Reshaping a minibinder for a mosquito DnaJ protein

The target is DnaJ homolog subfamily C member 13 from Culex pipiens, possibly just one domain of it: MASATAASAASGARENVDLECFLVTKHSWKGKYKRIFSIGSTGVSTYNLDKFDLTNRWQYNEVVSVLPNKSGNTAYEFVLNLRKDKKVDTIKLSSEYRSEILTSLLKYYKEFSDKPKHITVRTGSA

The starting design is a 76-residue minibinder: MSMSDEELLKIADKLYPIYQQIKFGGSSSSKFEIEEDDKPEYSKESLELLERLLVEKKGMSREEARSLVSQFFKVR

In silico complex, binder last:
Amino acid sequence: MASATAASAASGARENVDLECFLVTKHSWKGKYKRIFSIGSTGVSTYNLDKFDLTNRWQYNEVVSVLPNKSGNTAYEFVLNLRKDKKVDTIKLSSEYRSEILTSLLKYYKEFSDKPKHITVRTGSA
Amino acid sequence: MSMSDEELLKIADKLYPIYQQIKFGGSSSSKFEIEEDDKPEYSKESLELLERLLVEKKGMSREEARSLVSQFFKVR
């Protein structure tokens, strides 16, 4: 059933359709929270598990970089660096399916970003 | 506390793509394994309505809907 996705991609108003979902842990100063991380036709989203309410959404042009952490204790972690409304933000996520998430993110970013820049997957915080 | 049909339909709309990803997309259900203590608690009535919405609005079998709902929620 690709018809709804195709219609959304063709619209000038850019309606988002979630294309691939993953269970992730969001790491924040308040604690660790399970979220659904969704890669969609316009960007990425996170939803809480409580009522599946949207907690965050970023357009692909707001994604600056995605950095996997490769040190032992952080092997499943990756960091999204984002720019929204002149504000730079950092979201730390983890999943044992990190490689699938990053692969899908790069695939859909290249496919649906209006003016794609190379998202660099880099190791570490340096 | 009872949730409205509209609220539960919104949840069903978000669960269904995950079900499709598992059923037809080759994803293992273990990718969405949630510890029981991490599952939100809902009333039995709300979960039964959610199951019914998945059957009626999304065309899932009763058994599939029950399995999907129990994967993400627990009865209070």

The site spans the target's strands and neighboring loops. The binder's first helix lies against target Cys21, Ile36 and Tyr47, a binder loop reaches target Leu23 and Leu49, and binder Lys14, Leu15, Phe72 and Phe73 gather around target Phe52.

All structures and binding outcomes here are computed, not measured. Each candidate is built on the best design so far, the incumbent, and compared with it. Residues belong to the binder unless marked as the target's.

True or false: a candidate with Pro17→Leu and Lys57→Arg binds about as well as the start? False; it is predicted to bind better and becomes the incumbent. Pro17, in the first helix, has no lasting contact, whereas leucine rests against target Asp18, Leu19 and Cys21 in a shifted pose. Position 57, in the second helix, stays out of contact. Leucine's larger nonpolar surface and suitability for a helix are the likelier explanation, though neither replacement is tested alone.

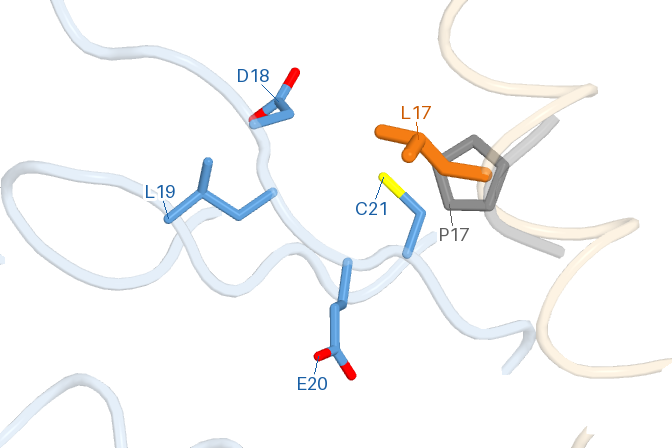
Pro17→Leu, with the old binder overlaid on the new pose, the old side chain gray, the new one orange, and target Asp18, Leu19, Glu20 and Cys21 blue. Each close-up shows one of several predicted models, with close polar atoms joined by dashes; the description keeps to bonds found in a majority of the models.

Which way do Lys14→Arg and Phe72→Ile shift affinity? Sharply downward, the prediction says. In the incumbent, Lys14 forms a salt bridge with target Asp18 and lies along target Tyr47 and Phe52, while Phe72, in the third helix, touches target Leu49 and Phe52. The candidate has no reliable bound arrangement, so either replacement could be responsible.

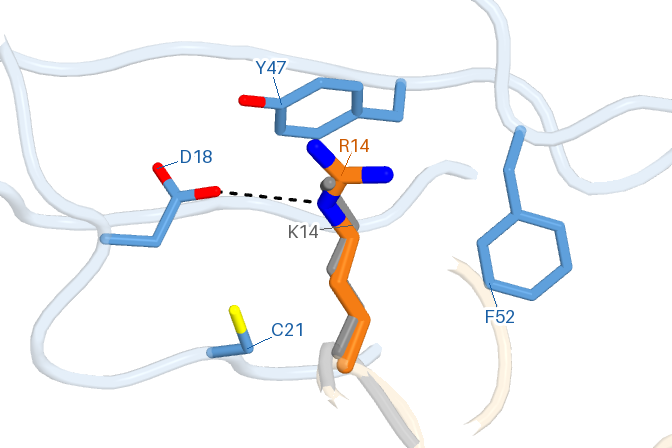
Lys14→Arg beside target Asp18, Cys21, Tyr47 and Phe52.

Would Met1→Leu with Lys14→Arg hurt binding? Yes, it is predicted to hurt badly, again leaving no dependable pose. Met1 only grazes target Lys51, so suspicion falls on the recurring arginine. It keeps the positive charge, but its broad, flat tip may not fit where lysine does.

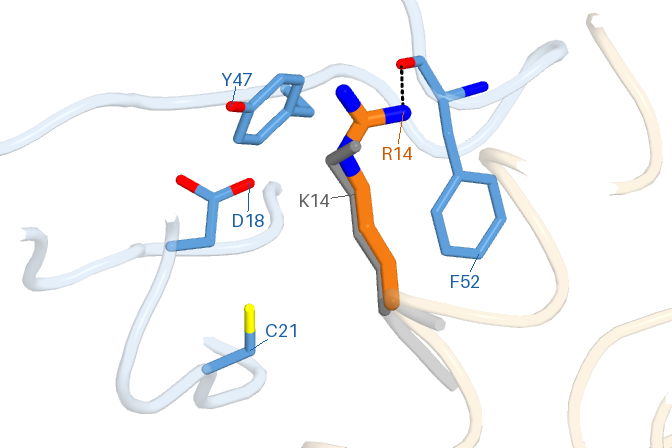
Lys14→Arg, with target Asp18, Tyr47 and Phe52 nearby.

Up, down or flat: binding after Ile11→Lys and Leu15→Ile? Far down, as modelled. Both first-helix positions still touch target Phe52, but position 11 and Met3 lose target Lys51. The new lysine may be repelled by that like charge, and isoleucine's branch near the backbone may suit the helix less well.

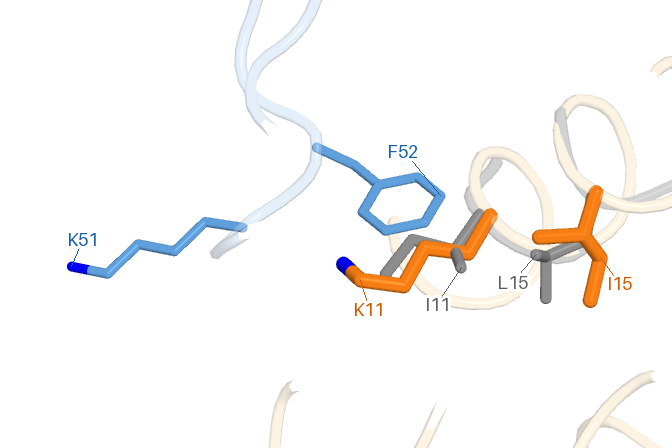
Ile11→Lys and Leu15→Ile beside target Lys51 and Phe52.

Is it true that Leu17→Asp with Ile22→Phe leaves binding about equal? No, predicted binding is worse. Aspartate gives up leucine's contacts, perhaps repelled by target Asp18, and Phe22 finds no stable partner where isoleucine brushed target Tyr97. The pose shifts, and Lys14 loses its salt bridge.

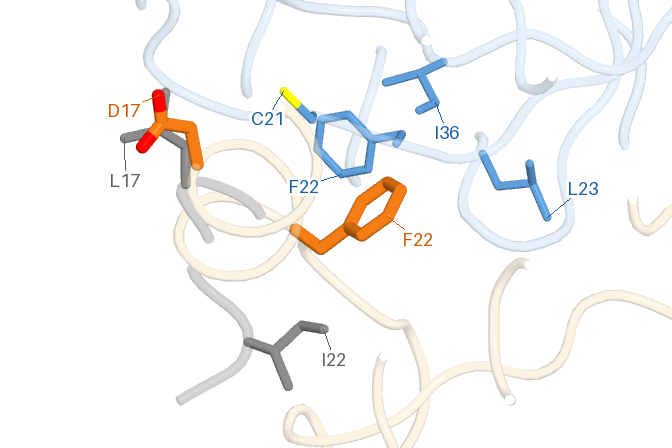
Leu17→Asp and Ile22→Phe with target Cys21, Phe22, Leu23 and Ile36, the old binder overlaid on the new pose.

In which direction do Leu15→Phe and Leu17→Arg move affinity? It is expected to drop steeply. Phe15 still meets target Phe52, while Arg17 trades leucine's packing for a salt bridge to target Asp18. In the shifted pose, Lys14 leaves target Asp18 and Tyr47 for target Asp53. A new salt bridge may be a poor bargain when it displaces an existing one.

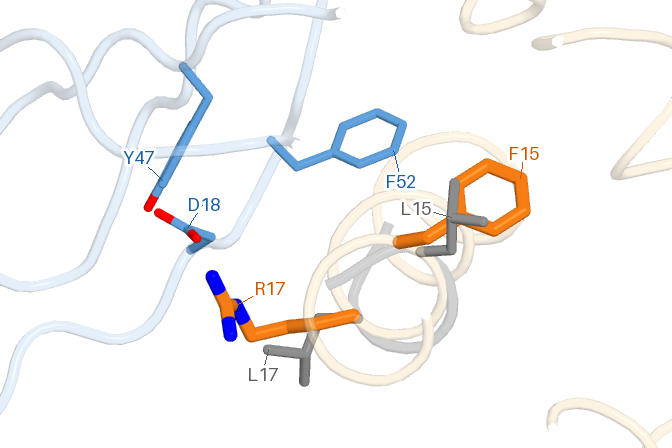
Leu15→Phe and Leu17→Arg near target Asp18, Tyr47 and Phe52, the old binder overlaid on the new pose.

Would Gln21→Arg and Ser30→Glu weaken the binder's hold? Yes, they are predicted to. In the first helix, Arg21 turns a hydrogen bond with target Glu20 into a salt bridge and keeps touching target Phe22. In the loop, Glu30 loses serine's faint contact with target Glu96 and Tyr97. Repulsion from target Glu96 could contribute, but the contacts offer no clear explanation.

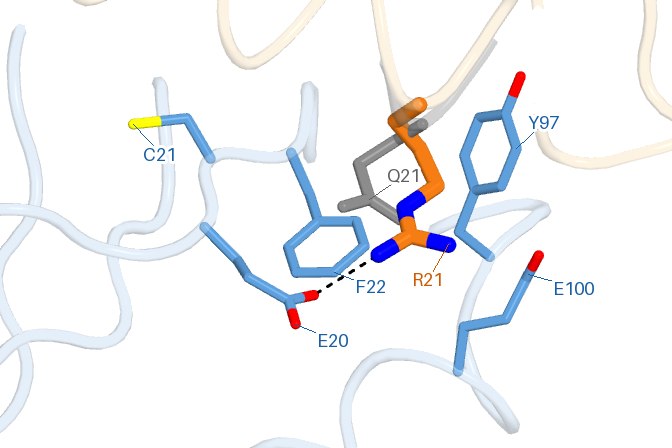
Gln21→Arg with target Glu20, Phe22, Tyr97 and Glu100.

Does binding go up, down or stay flat after Glu33→Asp and Asp38→Glu? Up, in the prediction, and both loop replacements carry forward. Glu33 only skims target Lys34, whereas Asp33 makes a backbone hydrogen bond with it. Asp38 has no regular partner, but Glu38 forms a salt bridge to that same lysine. The charges are unchanged, which suggests that reach matters here.

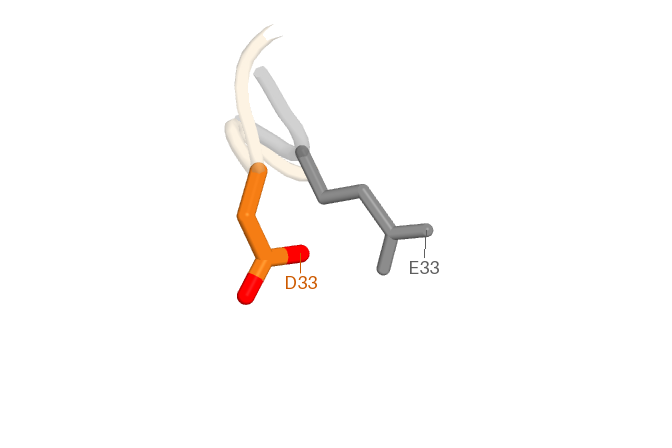
Glu33→Asp, with no target residue close enough to be drawn.

True or false: Lys14→Ile, Ser30→Tyr and Ile34→Gly together make little difference? False; computed binding is far worse. Ile14 touches target Cys21, Ile36, Tyr47 and Phe52 but cannot pair with target Asp18. Tyr30 gains target Leu23 and Tyr97, while Gly34 gives up target Leu23 and Leu49, and Glu38 loses its salt bridge. The added packing apparently cannot make up for these losses.

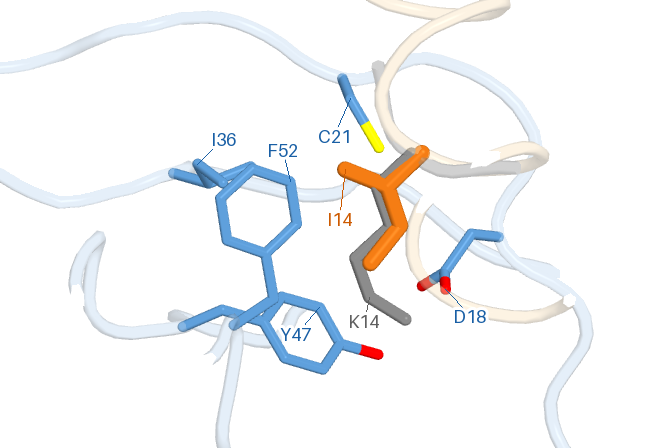
Lys14→Ile among target Asp18, Cys21, Ile36, Tyr47 and Phe52.

Where do Ile18→Leu, Gln20→Glu and Phe24→Tyr send affinity? Upward, as predicted, and all three first-helix replacements join the incumbent. Leu18 keeps target Cys21 and Ile36 and adds target Phe22, while the binder's Ile22 settles against target Tyr97. Positions 20 and 24 lack stable contacts before and after, so leucine's shape is a plausible but unproven cause.

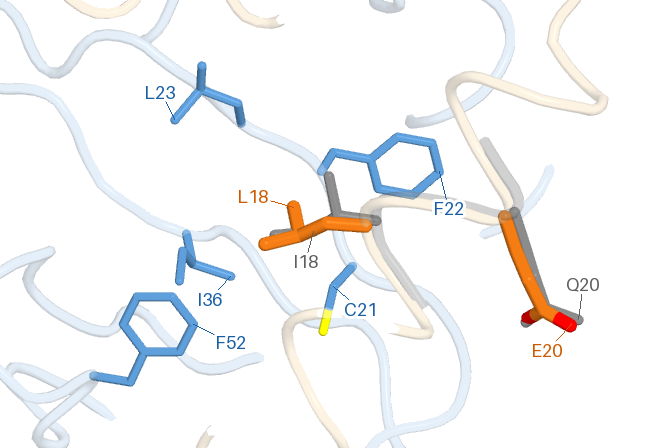
Ile18→Leu and Gln20→Glu with target Cys21, Phe22, Leu23 and Ile36.

Would Leu18→Ile with Lys31→Glu do harm? Yes, modelled binding weakens. Returning to isoleucine loses target Phe22, which supports the case for leucine. However, Glu31 also brings a negative charge into glancing contact with target Glu96, where Lys31 had no firm partner.

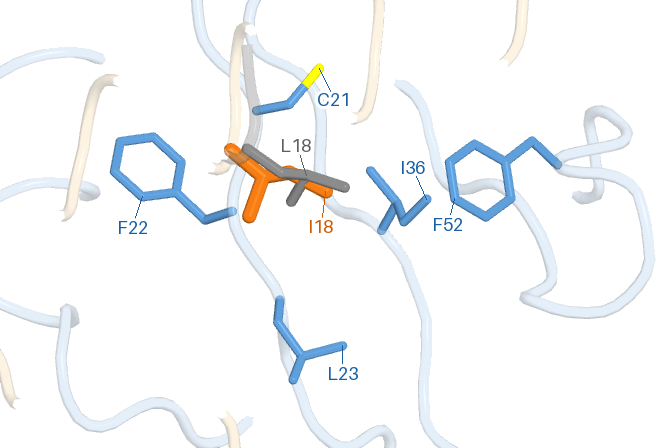
Leu18→Ile beside target Cys21, Phe22, Leu23 and Ile36.

Up, down or flat after Lys14→Ala and Ile34→Val? Predicted binding goes far down, with no trustworthy pose. Alanine cannot form lysine's salt bridge and offers little surface to target Tyr47 and Phe52. Valine shortens the loop side chain that met target Leu23 and Leu49, so both may contribute.

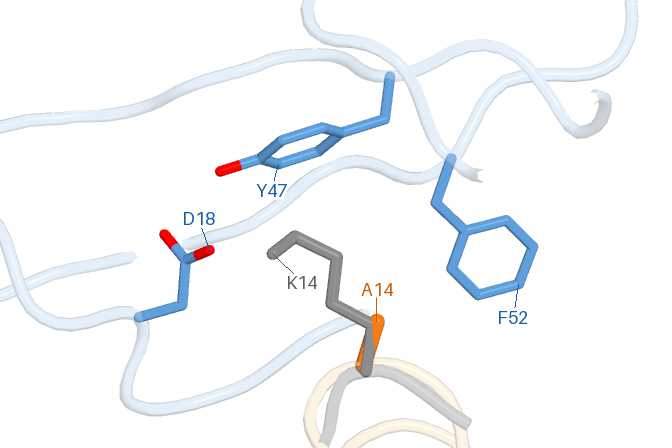
Lys14→Ala near target Asp18, Tyr47 and Phe52.

Is it true that a candidate with Phe32→Ser and Glu38→Arg matches the incumbent? No, it is expected to bind much worse. Ser32 exchanges packing against target Leu23 for a hydrogen bond to target Glu96. Arg38 loses the salt bridge to target Lys34, whose charge it now shares, and Asp33 lets go of that lysine too. The loop seems to lose both nonpolar and polar anchors.

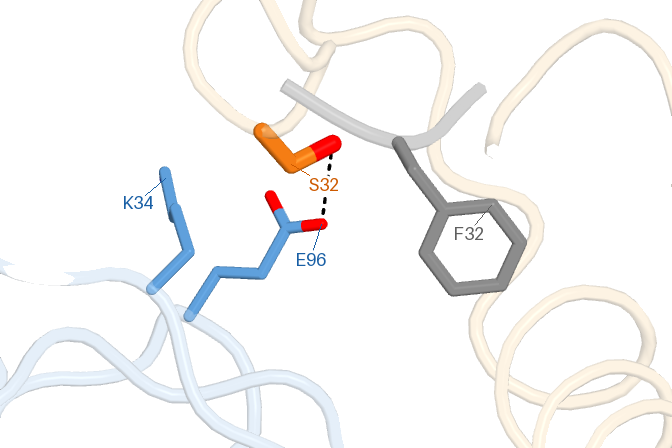
Phe32→Ser with target Lys34 and Glu96, the old binder overlaid on the new pose.

Which way does affinity move with Met1→Ser and Met3→Leu? It is predicted to rise, and both replacements are kept. Neither methionine holds the target in the incumbent, nor does Ser1 afterward, but Leu3 lies against target Lys51. Lys10 gains a hydrogen bond to that lysine's backbone and a salt bridge to target Asp53, and Tyr42 adds a hydrogen bond to target Asp50. The new N-terminus may help seat the binder on this target loop.

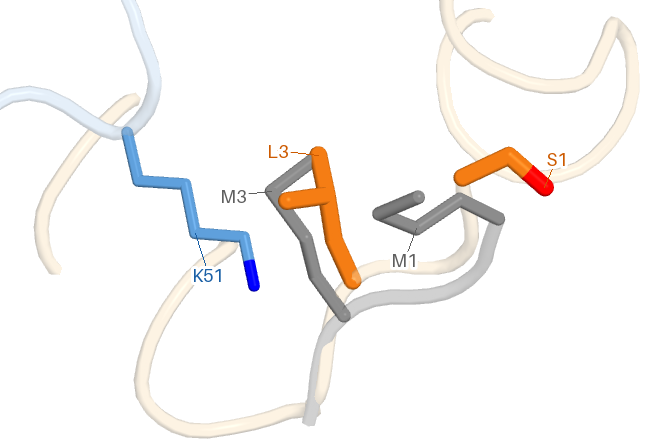
Met1→Ser and Met3→Leu with target Lys51.

Would Ile11→Lys and Leu17→Pro hurt? Yes, predicted binding falls heavily, and no convincing pose emerges. Ile11 had rested on target Lys51 and Phe52, and Leu17 on target Asp18, Leu19 and Cys21. The starting design docks with Pro17, so proline alone may not explain the collapse; lysine beside target Lys51 is again suspect.

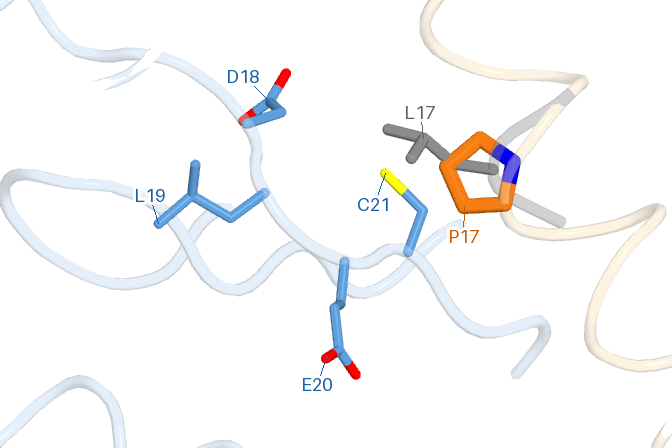
Leu17→Pro beside target Asp18, Leu19, Glu20 and Cys21.

Is binding up, down or flat after Ser27→Thr, Asp33→Glu and Phe73→Leu? Far down, as computed. Among these loop positions, Thr27 swaps contact with target Tyr97 for a backbone hydrogen bond to target Glu100, Glu33 loses the bond to target Lys34, and Leu73 scarcely reaches target Phe52, which phenylalanine pressed against. Glu7 also loses its salt bridge to target Lys51. No single replacement can be blamed.

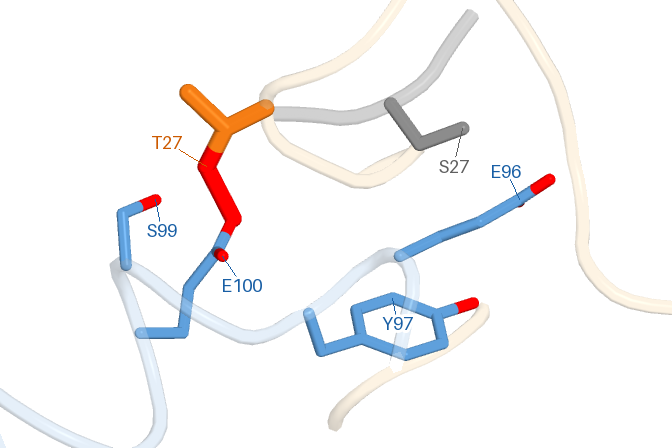
Ser27→Thr near target Glu96, Tyr97, Ser99 and Glu100.

The best design overall is predicted to bind far better than the start. It carries Met1→Ser, Met3→Leu, Pro17→Leu, Ile18→Leu, Gln20→Glu, Phe24→Tyr, Glu33→Asp, Asp38→Glu and Lys57→Arg.

Its sequence is: SSLSDEELLKIADKLYLLYEQIKYGGSSSSKFDIEEDEKPEYSKESLELLERLLVERKGMSREEARSLVSQFFKVR

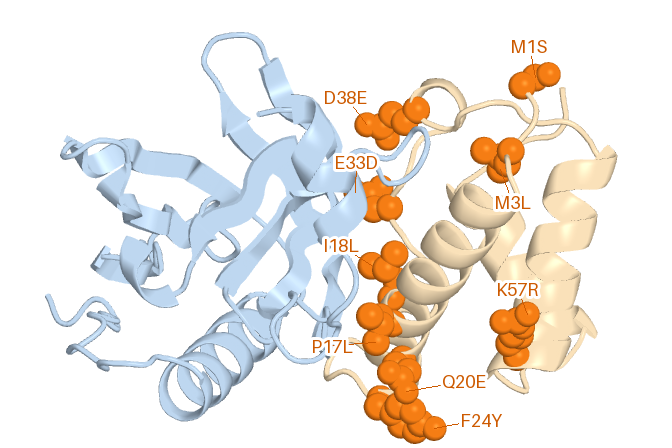
The whole final complex, with the target pale blue, the binder pale orange and side chains that differ from the start as orange spheres.

What does this target want? The predictions favor a helix with a nonpolar face: Leu17 and Leu18 on the strands around target Cys21, and Ile11 and Leu15 joining the aromatic Phe72 and Phe73 around target Phe52. They favor lysine at 14, combining packing with a salt bridge to target Asp18; every candidate replacing it fares far worse, even with arginine. In the binder's loop, they favor bulky nonpolar Phe32 and Ile34 on target Leu23, with short Asp33 and longer Glu38 meeting target Lys34. Leu3, Glu7, Lys10 and Tyr42 supply packing and polar partners for the target loop from Asp50 to Asp53.

Because replacements come in groups, individual preferences remain inferences. Still, the predictions argue against charge at 17, lysine at 11, positive charge at 38, acids near target Glu96, and shrinking the nonpolar anchors, even when a new polar contact appears in exchange.